The target is a bacterial YcfA family protein.

Target sequence: MLQPLTLVVAKTFSGKEVVKILCRDFGFFVVSQKGSHVKLRKIVGRRTLTTVVPLHKELARGTIFGILELAEISEEDFKKFR

Starting nanobody, numbered sequentially along the chain: EVQLVESGGGLVQAGESLRLSCAASGSISGITQMGWYRQPPGKQREGVAAIYKNSETLYAESVKGRFAISKANAKNTVYLQMNSLRPEDTAVYYCKVFGKFDSYWGQGTQVTVSS

Predicted structure:
């Protein structure tokens, strides 16, 4: 009996995990926090990248996508870290 | 093999200063950024300061005006001058260096600020 089914559970991330990964692995720094939102920045050549991470326990995929788009990080590269 | 050696930590009184240093040894392809992170007791590691290849700097809001990051390019060394220290600055301080393809952490140095 072949059982080729692989259940791939999409990884959800908390805001704290996203902040940790962006800072630890992608060179971002927390520059401020306003309420439950953390502003991160990174300098790339002459440009400054800015993204904002809500500190919810579970971020919606669209929110994560928006965070990574502003950070100029692919989802593929981001998911290599934990 | 790359090694990062932090030094300069210790126990100080509130209001005093410390200077941390971190020297990178070994072969690192194209350093793009050097920085300091800290992990306060019971909290996650957080960024403190970064200095980039072009010498631009970033600071966490909590340390702006009190801490100053600098580097000596010829020695692959990054420094953190910490002035007006507060008990909330108590943490293990880590150096991090980003190369072209990889990044490296130091082992950490304890900074304890008593009131």
């Amino acid at each position: 009996m072949l059982q080729p089914l692989t259940l791939v559970v999409a990884k959800t991330f908390s805001g704290k995990e996203v902040v940790k990964i962006l800072c630890r692995d992608f060179g971002f720094f927390v520059v401020s926090q306003k309420g439950s939102h953390v502003k991160l920045r990174k300098i790339v050549g002459r440009r400054t990248l800015t993204t904002v991470v809500p500190l919810h326990k579970e971020l919606a995929r669209g929110t994560i996508f928006g965070i990574l788009e502003l950070a100029e990080i692919s989802e593929e590269d981001f998911k290599k870290f934990r | 093999e790359v090694q990062l050696v932090e030094s300069g930590g210790g126990l100080v009184q509130a209001g005093e200063s410390l200077r941390l240093s971190c020297a990178a040894s070994g072969s690192i392809s194209g350093i793009t950024q050097m920085g300091w992170y800290r992990q306060p007791p019971g909290k996650q590691r957080e960024g403190v300061a970064a200095i980039y290849k072009n010498s631009e700097t970033l600071y966490a809001e909590s340390v702006k005006g009190r801490f100053a990051i600098s580097k000596a390019n010829a020695k692959n060394t990054v420094y953190l001058q910490m002035n007006s220290l507060r008990p909330e600055d108590t943490a293990v301080y880590y150096c991090k260096v980003f190369g072209k393809f990889d990044s490296y952490w130091g082992q950490g140095t304890q900074v304890t600020v008593s009131s």

All structures and statements about binding here come from computation, not from measurement.

## Mutant 1

Binder Leu58 (CDR2) rests against target Arg41 and Ile43, Tyr59 (CDR2) grazes target Val31, and Phe98 (CDR3) lies on target Gly27. How does p.Leu58Ile + p.Tyr59Ile + p.Phe98Trp compare with the starting design?

Prediction: It ranks worse, so the start remains the working design. No reliable pose emerges. Isoleucine's branching near the backbone or tryptophan's larger ring may fit poorly.

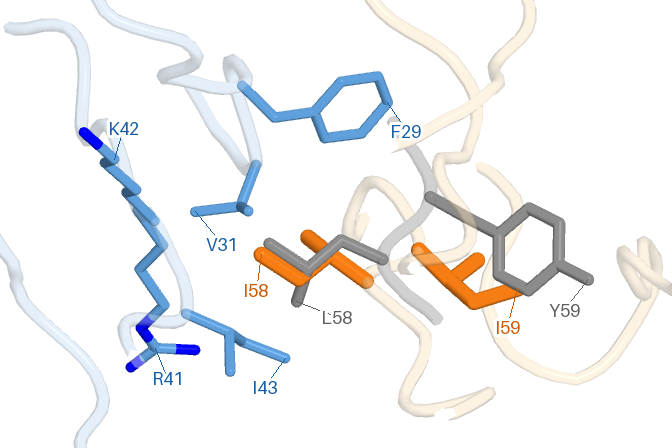
Binder p.Leu58Ile + p.Tyr59Ile near target Val31, Arg41 and Ile43, with old side chains gray, new ones orange and target residues blue. Only one of the repeated predictions is pictured each time, with dashes for its possible hydrogen bonds; some don't hold up in repeat predictions, and the text doesn't count them.

## Mutant 2

Binder Tyr52 (CDR2) and Leu58 both contact target Ile43. What follows from p.Tyr52Lys + p.Leu58Ile?

Prediction: A weaker binder is expected, and its placement is uncertain. Lysine may be a poor substitute for a ring beside nonpolar Ile43 and basic target neighbors, though Ile58 could also be responsible.

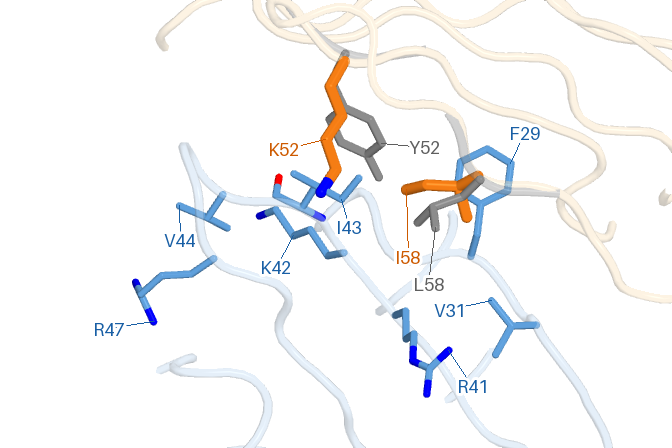
Binder p.Tyr52Lys + p.Leu58Ile, overlaid on the earlier pose, near target Arg41, Lys42 and Ile43.

## Mutant 3

Neither binder Lys53 (CDR2) nor Ser103 (CDR3) touches the target consistently. What does p.Lys53Ser + p.Ser103Asn do?

Prediction: Predicted binding is improved, and this becomes the working design. Ser53 makes no lasting contact, while Asn103 brushes target Asp25. Removing a positive charge may suit this basic site, but the contacts explain little.

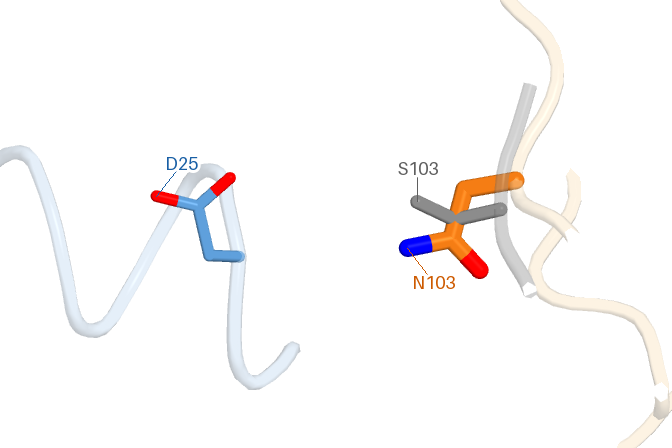
Binder p.Ser103Asn beside target Asp25.

## Mutant 4

Binder Ile28 (CDR1) and Phe101 (CDR3) lack stable target contacts, whereas Leu58 meets target Arg41 and Ile43. How does p.Ile28Thr + p.Leu58Val + p.Phe101Ser fare?

Prediction: This is a predicted loss, without a dependable pose. Valine's shorter reach toward the target strand is a plausible cause, though it is not tested alone.

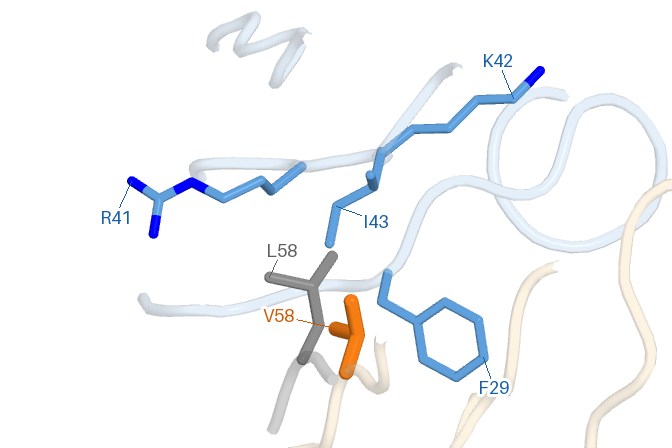
Binder p.Leu58Val near target Phe29, Arg41, Lys42 and Ile43.

## Mutant 5

Binder Gln33 (CDR1) hydrogen-bonds to the backbone of target Gly27, Phe98 lies against that glycine, and Leu58 contacts target Arg41 and Ile43. What about p.Gln33Phe + p.Leu58Ser + p.Phe98Glu?

Prediction: It ranks far worse and cannot be placed with confidence. Phenylalanine cannot make glutamine's hydrogen bond, and the other replacements give up nonpolar surface, so all three may contribute.

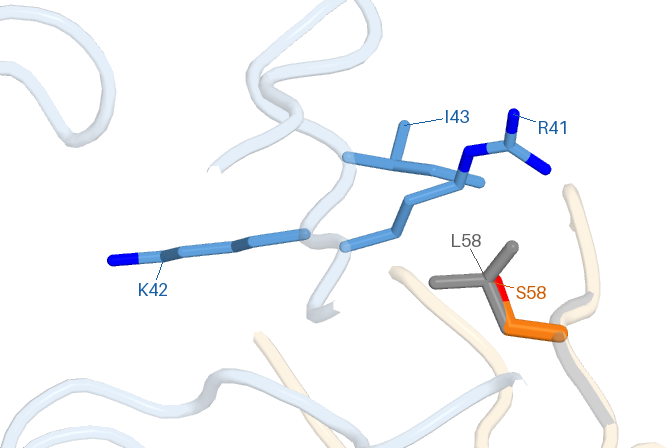
Binder p.Leu58Ser, superimposed on the earlier pose, near target Arg41, Lys42 and Ile43.

## Mutant 6

Binder Thr57 (CDR2) lightly touches target Ile43, and Asn103 grazes target Asp25. What is expected of p.Thr57Val + p.Asn103Tyr?

Prediction: Predicted binding is reduced, and the pose is unresolved. Valine loses threonine's hydroxyl and tyrosine adds bulk near the target helix; either might be unfavorable.

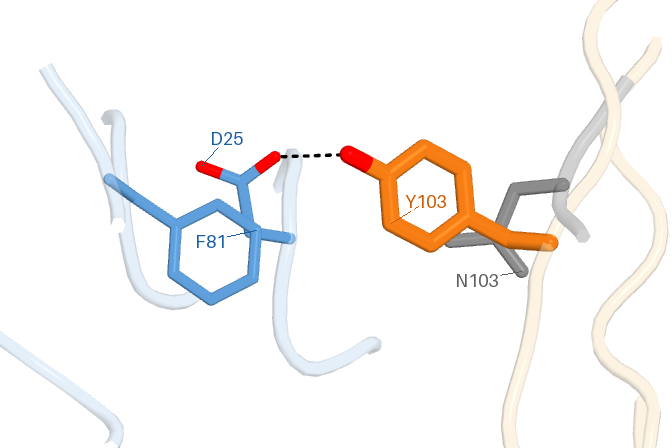
Binder p.Asn103Tyr near target Asp25 and Phe81.

## Mutant 7

Binder Tyr52 and Glu56 (CDR2) lean on target Ile43, while Phe98 covers target Gly27. Where does p.Tyr52Trp + p.Glu56Leu + p.Phe98Leu rank?

Prediction: It ranks worse, with no trustworthy pose. Tryptophan and leucine may crowd Ile43, and Leu98 lacks a flat ring to lay against the glycine.

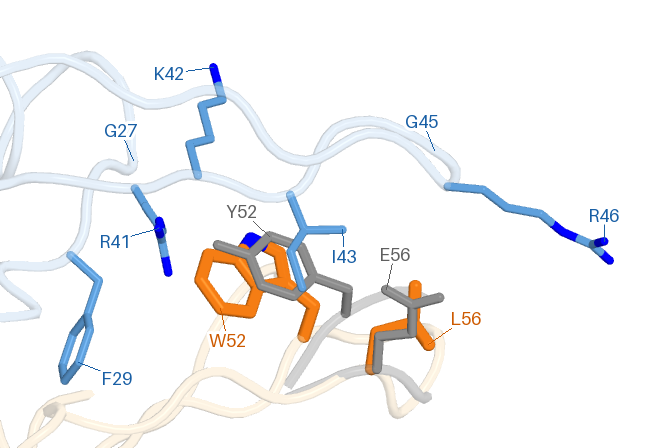
Binder p.Tyr52Trp + p.Glu56Leu near target Gly27, Lys42 and Ile43.

## Mutant 8

Binder Tyr52 and Glu56 contact target Ile43, and Tyr59 skims target Val31. How does p.Tyr52Trp + p.Glu56His + p.Tyr59Ile compare?

Prediction: The mutant is expected to be a weaker binder, and its position is uncertain. Trp52, shared with the previous mutant, may be too large, but both mutants also replace Glu56.

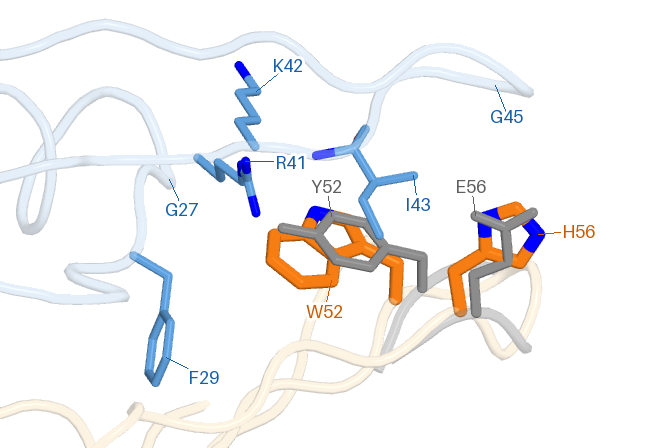
Binder p.Tyr52Trp + p.Glu56His near target Phe29, Lys42 and Ile43.

## Mutant 9

In binder CDR2, Ser55 has no regular target contact, Glu56 presses on target Ile43, and Thr57 just reaches it. What happens with p.Ser55Asp + p.Glu56Gly + p.Thr57Ala?

Prediction: The result is a predicted gain and a new working design. Gly56 and Ala57 only graze Ile43, and Asp55 makes no steady contact. However, binder Tyr52 gains a hydrogen bond to the target Gly27 backbone and packing against target Lys42. Smaller side chains may let the loop settle more closely, while aspartate preserves its negative charge.

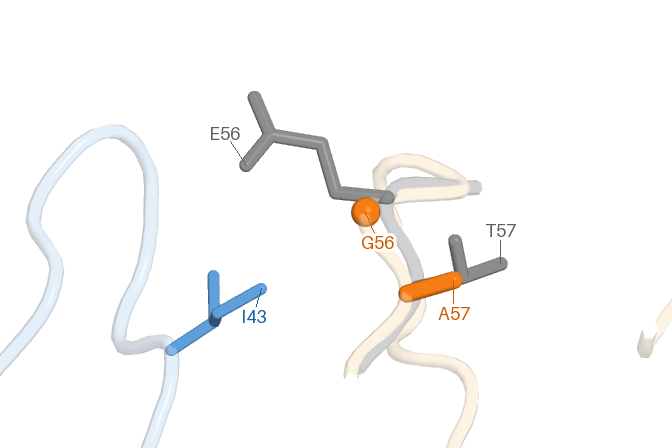
Binder p.Glu56Gly + p.Thr57Ala beside target Ile43.

## Mutant 10

Binder Gln33 bonds to the target Gly27 backbone, and Tyr59 brushes target Phe29 and Val31. What is the effect of p.Gln33Ser + p.Tyr59Phe?

Prediction: Predicted binding is reduced. Phe59 keeps the light contacts, but Ser33 no longer engages the target. Serine is probably too short to make the hydrogen bond.

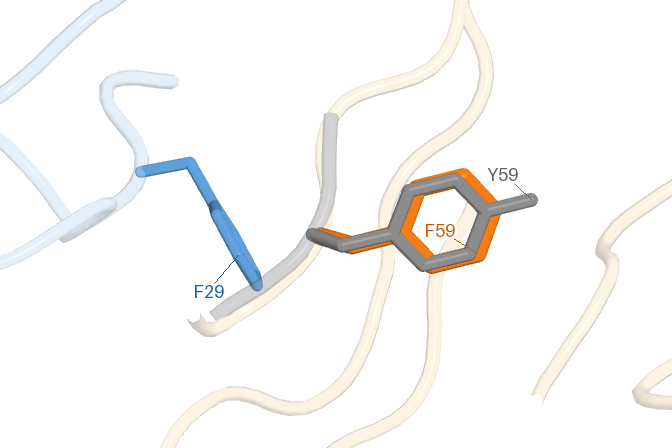
Binder p.Tyr59Phe beside target Phe29.

## Mutant 11

Binder Ala50 (CDR2) sits against target Phe29. Tyr52 bonds to target Gly27 and contacts Lys42 and Ile43, while Leu58 spans target Phe29, Val31, Arg41 and Ile43. How does p.Ala50Ser + p.Tyr52Phe + p.Leu58Val fare?

Prediction: The predicted loss is large. Ser50 still meets Phe29, as now does binder framework Tyr37. Phe52 keeps its packing but lacks the hydroxyl for the hydrogen bond, and Val58 loses Val31 and Arg41. Both losses probably matter.

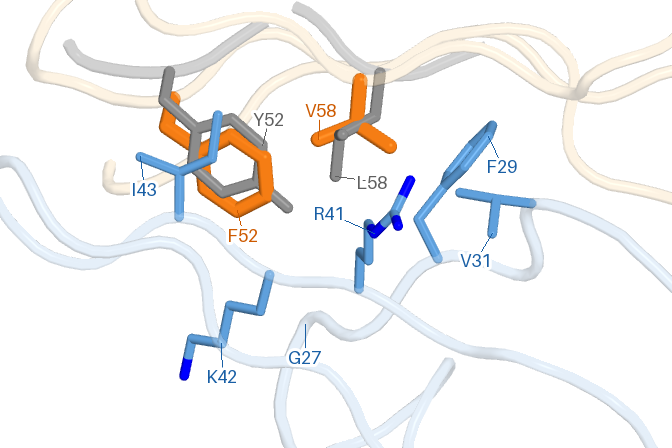
Binder p.Tyr52Phe + p.Leu58Val near target Gly27, Phe29, Val31, Arg41 and Ile43.

## Mutant 12

Binder Gly99 and Phe101, both in CDR3, have no persistent target contacts. What does p.Gly99Arg + p.Phe101Ser bring?

Prediction: It ranks far better and becomes the working design. Arg99 makes no stable contact, and Ser101 only skims target Arg24 and Asp25. Yet binder Phe98 now also lies on target Asp25 and Phe26, and Asn103 on target Arg24. The pair may reshape CDR3 to fit the helix end. Ser101 also appeared in mutant 4, so it does not guarantee a gain.

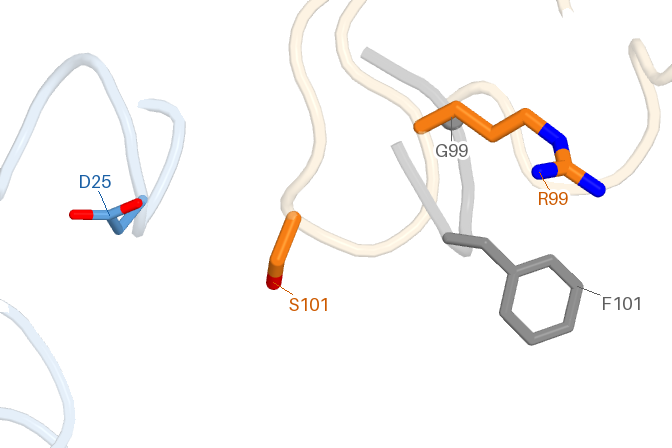
Binder p.Gly99Arg + p.Phe101Ser near target Asp25, with the old binder overlaid on the new pose.

## Mutant 13

Binder Phe98 covers target Asp25, Phe26 and Gly27, while Ser101 grazes target Arg24 and Asp25. What follows from p.Phe98Tyr + p.Ser101Gly?

Prediction: A much weaker binder is expected. Tyr98 hydrogen-bonds to the Asp25 backbone but packs only against Gly27. Gly101 keeps the light contacts, while binder Asn103 loses its packing on Arg24. The hydroxyl may displace the ring, or glycine may loosen the loop.

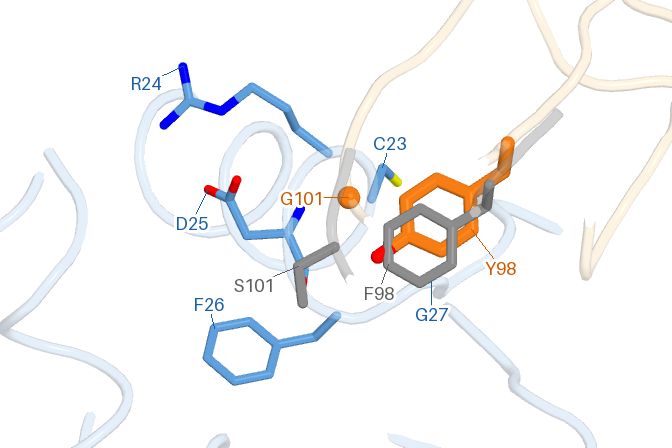
Binder p.Phe98Tyr + p.Ser101Gly beside target Cys23 through Gly27.

## Mutant 14

Binder Ala57 just touches target Ile43, and Leu58 contacts target Phe29, Val31, Arg41 and Ile43. Where does p.Ala57Ser + p.Leu58Ile rank?

Prediction: It ranks far worse. Ser57 still grazes Ile43, Ile58 trades Val31 for target Lys42, and binder Phe98 loses target Phe26. Altered branching may shift the whole binder, although these modest changes do not fully explain the drop.

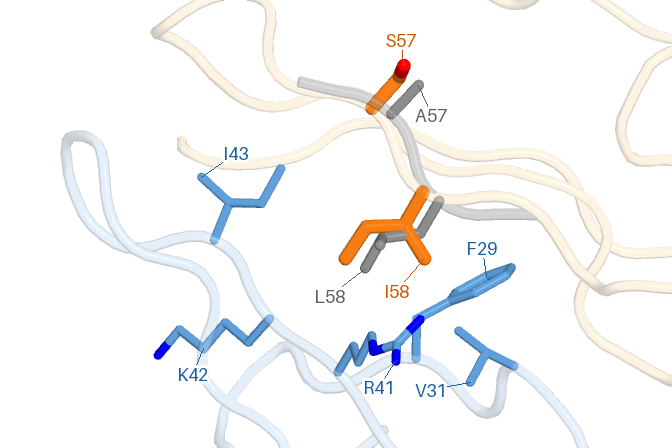
Binder p.Ala57Ser + p.Leu58Ile near target Phe29, Val31 and Arg41 through Ile43.

## Mutant 15

Binder Ala50 and Leu58 share target Phe29, with Leu58 also reaching target Val31, Arg41 and Ile43. Binder Phe98 lies across target Asp25 through Gly27. What about p.Ala50Val + p.Leu58Met + p.Phe98Val?

Prediction: Predicted binding is greatly reduced. Val50 keeps Phe29, and Met58 exchanges Val31 for target Lys42. Val98 loses steady contact, and binder Gln33 loses its bond to Gly27. Valine probably cannot fill the ring's place, though the other replacements may contribute.

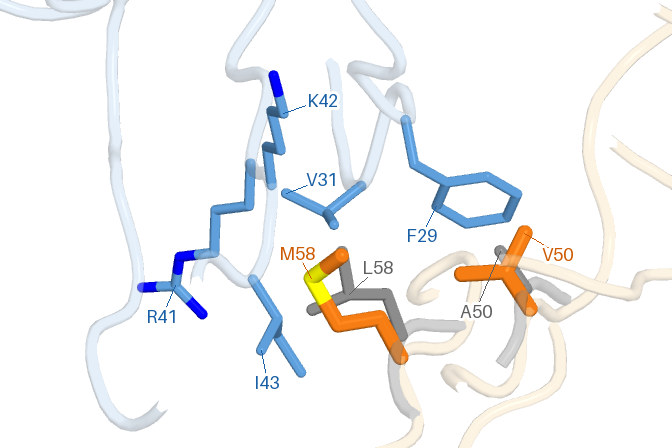
Binder p.Ala50Val + p.Leu58Met near target Phe29, Val31 and Arg41 through Ile43.

## Mutant 16

Binder Tyr52 bonds to the target Gly27 backbone and rests on target Lys42 and Ile43. Binder Asn54 (CDR2) bonds to the target Gly45 backbone. How does p.Tyr52Ser + p.Asn54Gln compare?

Prediction: This is a large predicted loss. Ser52 keeps Ile43 and both touches and bonds to Gly45, but gives up Gly27 and Lys42. Gln54 contacts Gly45 without a hydrogen bond. Elsewhere, binder Leu58 gains target Lys42, and binder Lys96 bonds to the target Arg24 backbone while Asn103 loses its packing there. The new contacts apparently cannot replace tyrosine's reach and asparagine's fit.

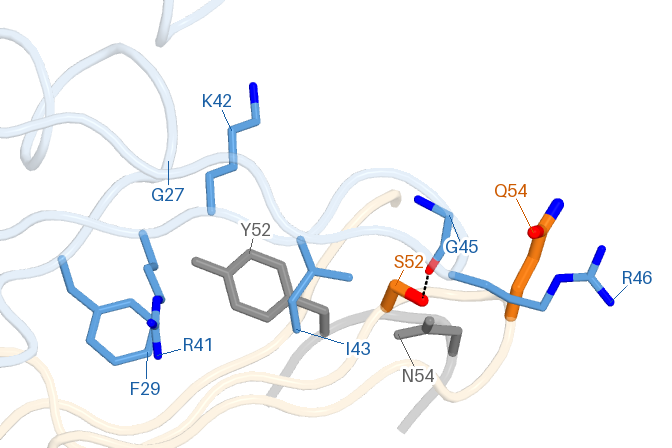
Binder p.Tyr52Ser + p.Asn54Gln near target Gly27, Lys42, Ile43 and Gly45.

## Mutant 17

Binder Gly56 skims target Ile43, and Leu58 lies against target Phe29, Val31, Arg41 and Ile43. What does p.Gly56Leu + p.Leu58Phe do?

Prediction: The mutant ranks far worse, and no credible pose is found. Both replacements add bulk, which may keep CDR2 from seating against the target strands.

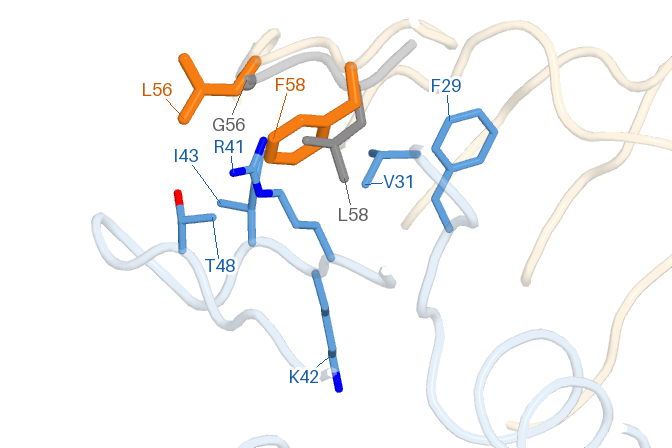
Binder p.Gly56Leu + p.Leu58Phe near target Phe29, Val31, Arg41 and Ile43.

## What the predictions favor

The best design is mutant 12, which ranks far better than the start and has a confidently modelled interface. It carries p.Lys53Ser + p.Ser55Asp + p.Glu56Gly + p.Thr57Ala + p.Gly99Arg + p.Phe101Ser + p.Ser103Asn.

Final sequence: EVQLVESGGGLVQAGESLRLSCAASGSISGITQMGWYRQPPGKQREGVAAIYSNDGALYAESVKGRFAISKANAKNTVYLQMNSLRPEDTAVYYCKVFRKSDNYWGQGTQVTVSS

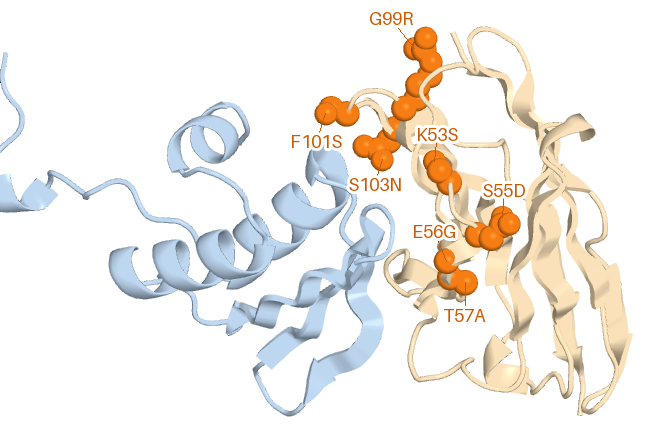
The final complex, with the target pale blue, the binder pale orange and side chains that differ from the start as orange spheres.

On the target's strands, the predictions favor binder Leu58 across Phe29, Val31, Arg41 and Ile43, with small Ala50 against Phe29. Binder Tyr52 supplies a ring for target Lys42 and Ile43 and a hydroxyl for the Gly27 backbone. At the target's helix end, they favor a plain aromatic ring, binder Phe98, over Asp25, Phe26 and Gly27.

Backbone hydrogen bonds complete the interface. Binder Gln33, Asn54 and Asn103 offer amides to target Gly27, Gly45 and Arg24, respectively. Binder framework Glu61 bonds backbone to backbone with target Val31 and rests on target Ser32.

The predicted gains come from replacements around these anchors, including small residues at binder positions 56 and 57 and the Arg99 and Ser101 pair. The predictions argue against bulk at binder position 56, shortening Gln33, and replacing Tyr52, Leu58 or Phe98, even with similar residues. Because every mutant combines replacements, these preferences remain inferences.